Minibinder mutations against toluene-4-monooxygenase system protein D

The target is toluene-4-monooxygenase system protein D from the Terrabacteria group. Its site is a patch of β-strands bordered by loops and a little helix.

Target sequence: MTAAQTPATDQEKLVGPVVRGFDPSIVDAVIEAAYADNPDADIVIDDHAGYVRIHAPRFLRITRASLETAAGQEFPLHSLEPALVGFAGRIRYLGDDELHFYLDREE

Starting binder, 64 residues: RRRYRGYAGMTKSEQILEAIRELIEEAERNEDFHVNYRAMRDYPPEYVRFVREAVERIERRRAQ

In silico complex, binder last:
């Protein structure tokens, strides 16, 4: 037992996108999809100077289905590319249906 | 464009610099953070180079 360690408060590596905030309908859709696709994750939203960070510990999944539900219309995942100014962790597209952010190492 | 009166009087270049400062700060905070330079094709090239150089300096410090 490492009573001197606080891994949950100190060292949880967050993953996820940083989205350009000048299109609030895109930002809102990503936030809703993040909650819908990751119901048990501790999602952290941080809105700074026109960029919005939408992060979760270790893994974050964003699906086209949830984006379309949030947006009320077609939302293919490649439509995110111009707004995706950065990301934490690694990024992987599974076709045009799911977008995963995950850790590239497990140390 | 009409986010807050706090951006009144700032040029577009100043607004872009404020935004990229936050990306650099995130890169300092999180070693697994990556800037997506493809999303910055509409930024002045010198600003993109500034971000690249800042991120590279951070990464060099970490390698030490």
């Amino acid at each position: 037992m490492t009573a001197a360690q606080t891994p949950a408060t100190d060292q949880e590596k967050l993953v996820g996108p940083v989205v350009r905030g000048f299109d609030p309908s895109i930002v809102d859709a990503v936030i809703e999809a993040a909650y819908a696709d990751n119901p048990d994750a501790d999602i952290v939203i941080d809105d700074h100077a026109g960029y919005v960070r939408i992060h979760a510990p270790r893994f974050l999944r964003i699906t086209r289905a949830s984006l379309e539900t949030a947006a009320g219309q077609e939302f293919p995942l490649h439509s995110l590319e111009p707004a995706l100014v950065g990301f934490a962790g690694r990024i992987r597209y599974l076709g045009d249906d799911e977008l995963h952010f995950y850790l590239d190492r497990e140390e | 464009r009409r986010r807050y009166r706090g951006y009144a009087g700032m040029t577009k270049s100043e607004q872009i610099l404020e935004a990229i400062r936050e990306l650099i700060e995130e890169a300092e905070r999180n070693e697994d953070f990556h800037v997506n330079y493809r999303a910055m094709r509409d930024y002045p090239p010198e600003y993109v180079r500034f971000v690249r150089e800042a991120v590279e300096r951070i990464e060099r410090r970490r390698a030490q």

At the start, the binder's first helix lays A19 and L23 against target Y51, and binder E26 forms a salt bridge with target R53. Binder D32, H34 and N36 pair backbone to backbone with target G89, F87 and V85, and the following loop reaches target R20. All structures here are computed, as is every rise or fall in binding, and none has been checked by experiment.

1. Y7Q leaves computed binding about level. In this binder loop, tyrosine only grazes target A49, and glutamine does the same, so the ring probably adds little. The starting design remains the running best.

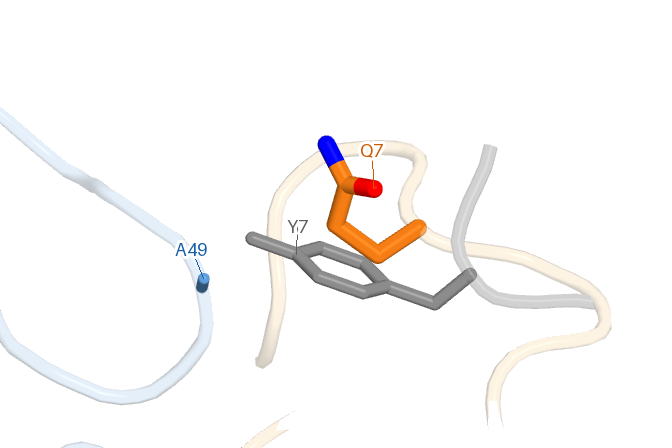
Y7Q near target A49, with the old binder laid onto the new pose, the old side chain gray, the new one orange and target residues blue. These views use one predicted model apiece and draw its polar contacts as dashes; the description keeps to bonds found in a majority of the models.

2. With F33W, computed binding goes down. Binder F33 sits on the pairing strand, nestled against target V18, G86, F87 and A88. The tryptophan cannot be placed reliably, so crowding by its larger ring is only a plausible explanation. F33 stays.

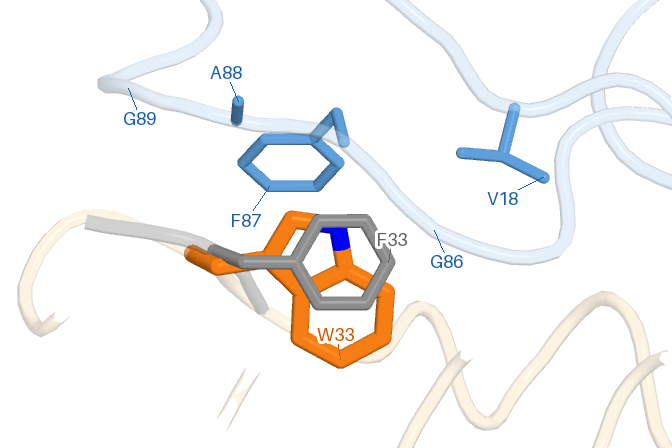
F33W with target V18 and G86 to G89.

3. D42L makes no real difference to computed binding. The binder loop loses its salt bridge to target R20, along with the hydrogen bond from the A39 backbone. Binder Y43 picks up a hydrogen bond to that arginine, which may compensate. The mutation is not kept.

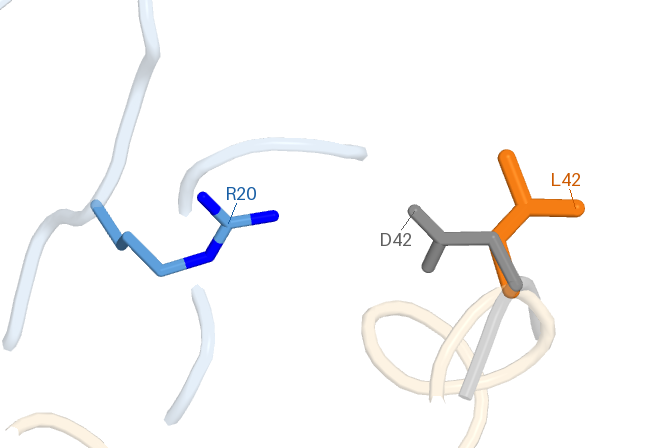
D42L with target R20.

4. E22H + A39F lowers computed binding. Beforehand, E22 in the binder helix leans on target H48, while A39 in the binder loop touches target V85 and bonds through its backbone to target R20. Neither replacement has a dependable modelled position. Phenylalanine may be too bulky here, but the effects cannot be separated, and both mutations are dropped.

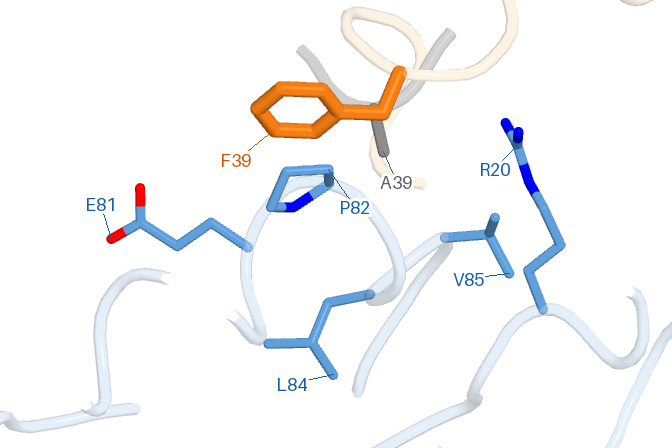
A39F with target R20, E81, P82, L84 and V85.

5. L23P sends computed binding sharply down. The binder's leucine rests against target Y51, and the variant's geometry is uncertain. Proline lacks the backbone NH that a helix needs, so it likely distorts the first helix as well as removing hydrophobic surface. L23 stays.

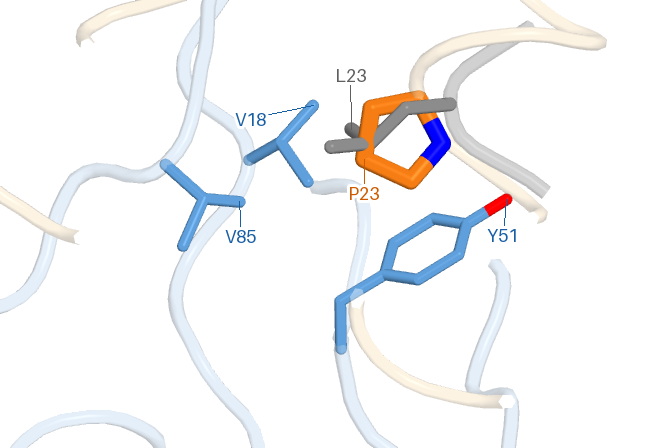
L23P with target V18, Y51 and V85.

6. For I20K + N36M, computed binding falls. Binder I20, in the first helix, has no lasting target contact, whereas binder N36 hydrogen-bonds to the backbone of target L84 and V85. No trustworthy arrangement emerges for the variant. Lysine might unsettle the binder's fold, or methionine might forfeit a polar contact; neither is kept.

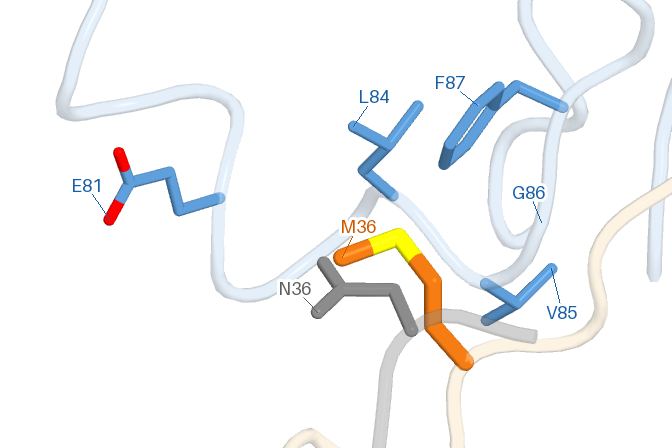
N36M with target E81 and L84 to F87.

7. M40F raises computed binding. Methionine in this binder loop only brushes target R20 and V85, while phenylalanine settles against target Y51 and V85. Binder L23 also gains contact with target V18. A rigid, flat ring seems to fill this hydrophobic patch better than a flexible chain. The variant becomes the running best.

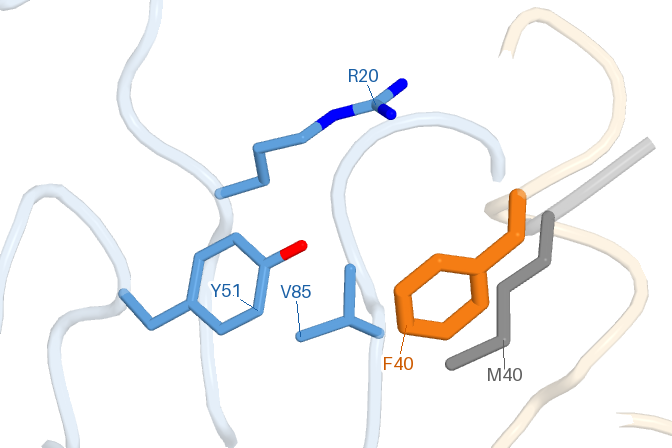
M40F with target R20, Y51 and V85.

8. With R2Y, computed binding goes up. Arginine in the binder's N-terminal loop has no stable partner on the target. Tyrosine lies against target G21, P24, V27 and V52 and hydrogen-bonds to target D47, while binder Y4 and I16 gain contact with target F22. A ring with a polar tip appears to suit this nonpolar patch beside an acid. R2Y joins M40F in the running best.

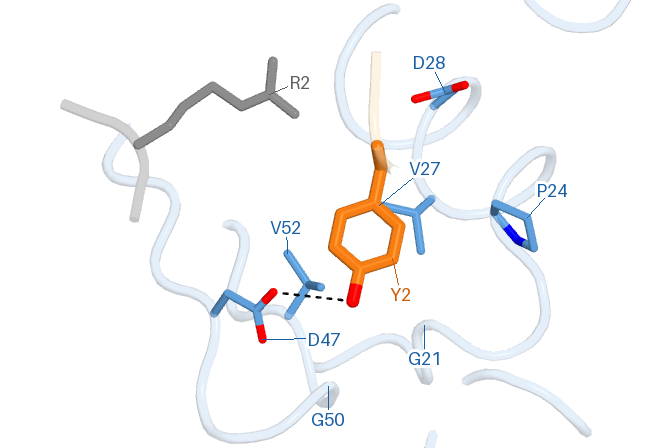
R2Y with target residues including G21, P24, V27, D47 and V52, the old binder laid onto the new pose.

9. A19S + R41E takes computed binding down. Alanine in the binder helix touches target A49 and Y51; serine keeps the latter contact and hydrogen-bonds to the A49 backbone. Binder loop position 41 has no steady target contact either way. Binder Y4, E18 and L23 lose their packing against target F22, A49 and V18, respectively, which may outweigh the gains. The pair is dropped.

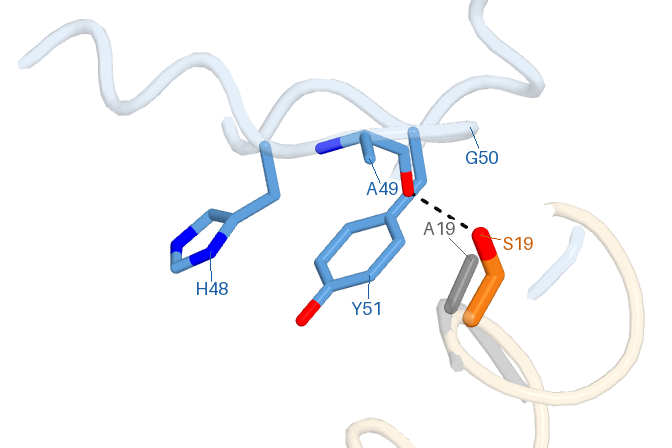
A19S with target H48, A49, G50 and Y51.

10. A19S alone lowers computed binding. The serine now meets target G50 instead of A49 and Y51, and binder Y4, E18 and L23 lose the same packing as in variant 9. In this background, a hydroxyl seems to fit less comfortably than alanine's plain methyl. The running best is unchanged.

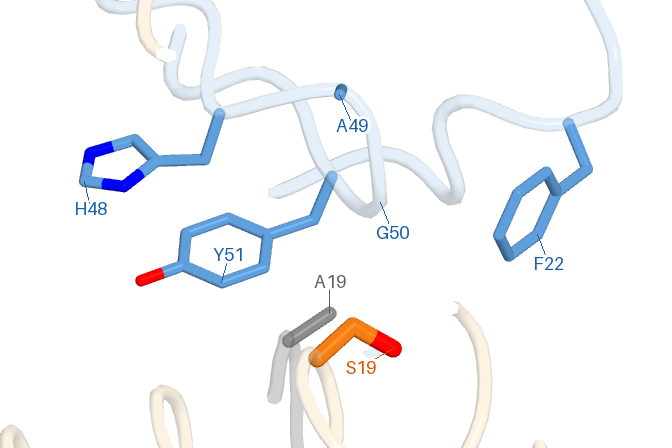
A19S with target F22 and H48 to Y51.

11. Under G6R + A19S, computed binding drops. Binder loop position 6 makes no consistent target contact before or after, and S19 touches target A49 and Y51 as alanine does. The contacts do not explain the drop, though it agrees with A19S alone. Neither mutation is carried forward.

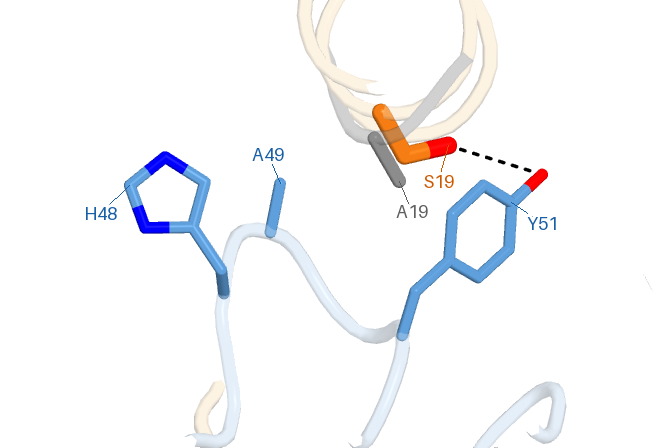
A19S with target H48, A49 and Y51.

12. E26D + F33V brings computed binding far down. The shorter acid in the binder helix keeps the salt bridge to target R53 and adds a hydrogen bond to target Y51, which binder A19 no longer touches. On the binder strand, valine gives up phenylalanine's packing against target V18 and A88 and merely skims R53 and F87. Lost hydrophobic packing is a likely cause, although neither mutation is tested alone. Both are discarded.

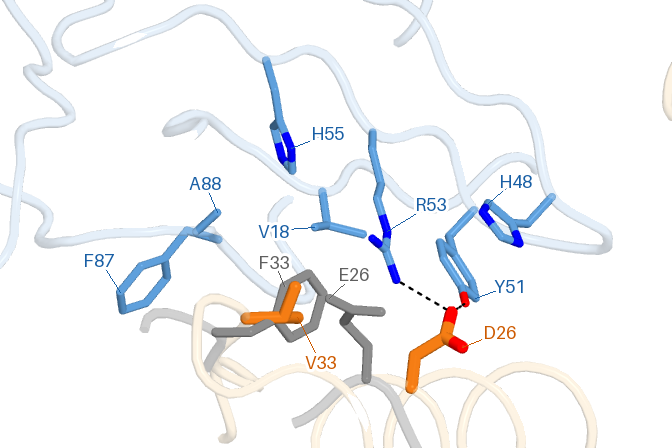
E26D + F33V with target residues including V18, Y51, R53, F87 and A88.

13. With Y4I + N36Y, computed binding falls steeply. Y4 in the binder loop lies against target G21 and F22, contacts that isoleucine does not hold. Binder Y36 keeps the backbone pairing with target V85 and touches target L84, but loses asparagine's hydrogen bond to the L84 backbone. Either loss could matter, and the running best stands.

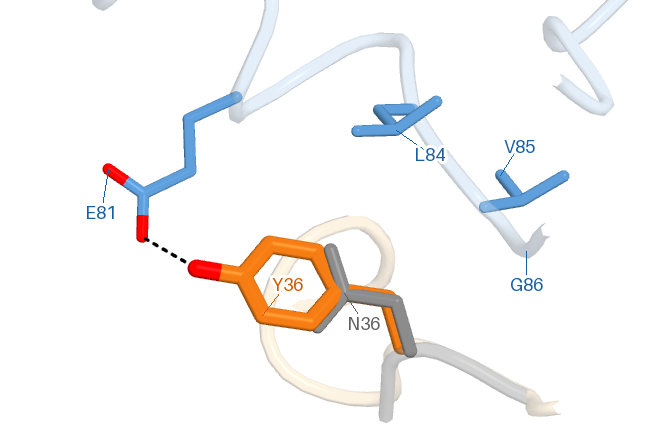
N36Y with target E81, L84, V85 and G86.

14. A19S + Y47S moves computed binding up. Binder S19 retains alanine's packing against target A49 and Y51, and adds hydrogen bonds to the A49 backbone and, through its own backbone, to Y51. Binder I16 gains contact with target A49, and binder F33 with target R53. Since A19S alone lowers computed binding, Y47S makes the difference, yet this position in the binder's second helix has no steady target contact as either residue. It may act indirectly, changing how the first helix sits. Both mutations enter the running best.

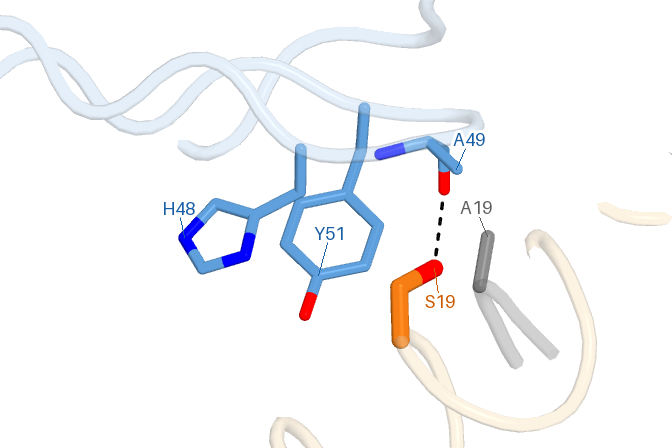
A19S with target H48, A49 and Y51.

15. Y43P causes a large fall in computed binding. Tyrosine in this binder loop rests against target R20, F22 and G50 and hydrogen-bonds to the G50 backbone. Proline keeps none of this, the binder shifts, and its I16 and S19 stop packing against target A49. Both the missing ring and the constrained backbone may contribute. Y43 stays.

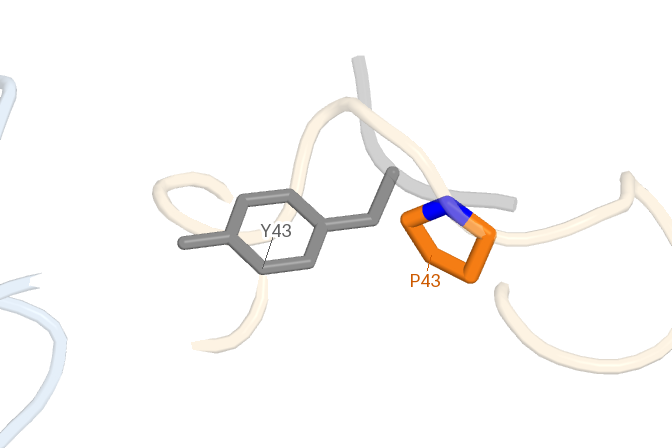
Y43P with the old binder laid onto the new pose and no target residue close enough to draw.

16. With Y43I, computed binding goes down. Isoleucine only grazes target Y51 and replaces none of tyrosine's contacts, while binder I16 and S19 lose their hold on target A49. New backbone hydrogen bonds from binder R1 to target I43 and I45 apparently do not compensate. Together with proline, this suggests that tyrosine's reach and hydroxyl matter. The mutation is not kept.

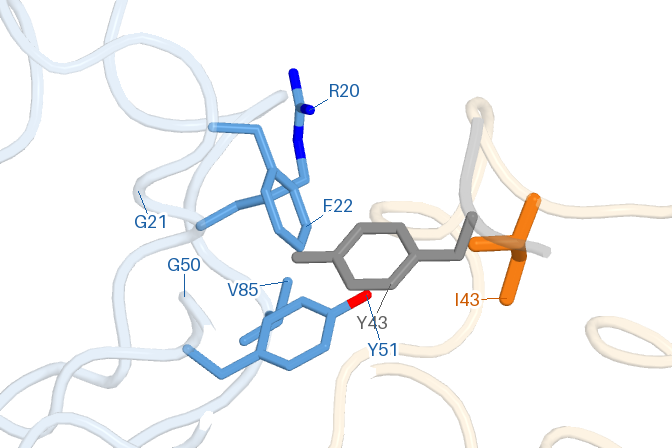
Y43I with target R20, G21, F22, G50, Y51 and V85.

The overall best is variant 14, carrying R2Y + A19S + M40F + Y47S. Its computed binding is far above that of the start, and its interface is predicted with confidence.

Final sequence: RYRYRGYAGMTKSEQILESIRELIEEAERNEDFHVNYRAFRDYPPESVRFVREAVERIERRRAQ

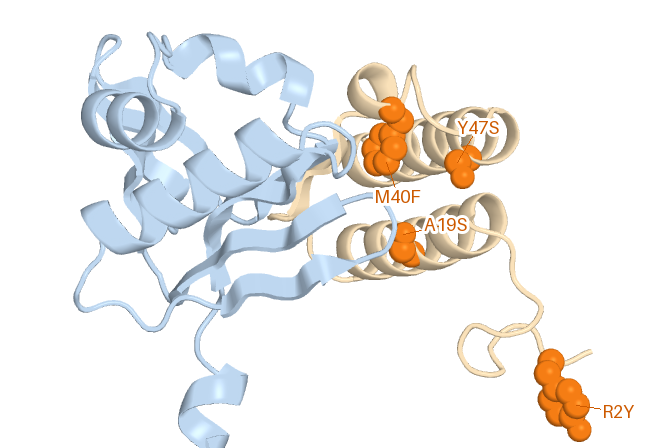
The final complex, with the target pale blue, the binder pale orange and side chains that differ from the start as orange spheres.

The predictions favor a binder that pairs its backbone with target V85, F87 and G89 and covers the neighboring hydrophobic surface. On the binder strand, they favor phenylalanine at 33, against target V18 and A88, and probably asparagine at 36, whose replacements come only in paired mutations. In the binder helix, nonpolar I16 and L23 cover target F22, A49, V18 and Y51, and an acid at 26 meets target R53. Binder position 19 holds a small residue, with serine favored only alongside Y47S.

In the binder loops, the predictions favor aromatics: phenylalanine at 40 against target V85, tyrosine at 43 against target R20, F22 and G50, and tyrosine at 2, although its contacts are not among the steady ones in the final model. Binder positions 7 and 42 tolerate the replacements tried. The changes to avoid are proline at binder position 23 or 43, isoleucine at 43, and a larger or probably a much smaller side chain at 33.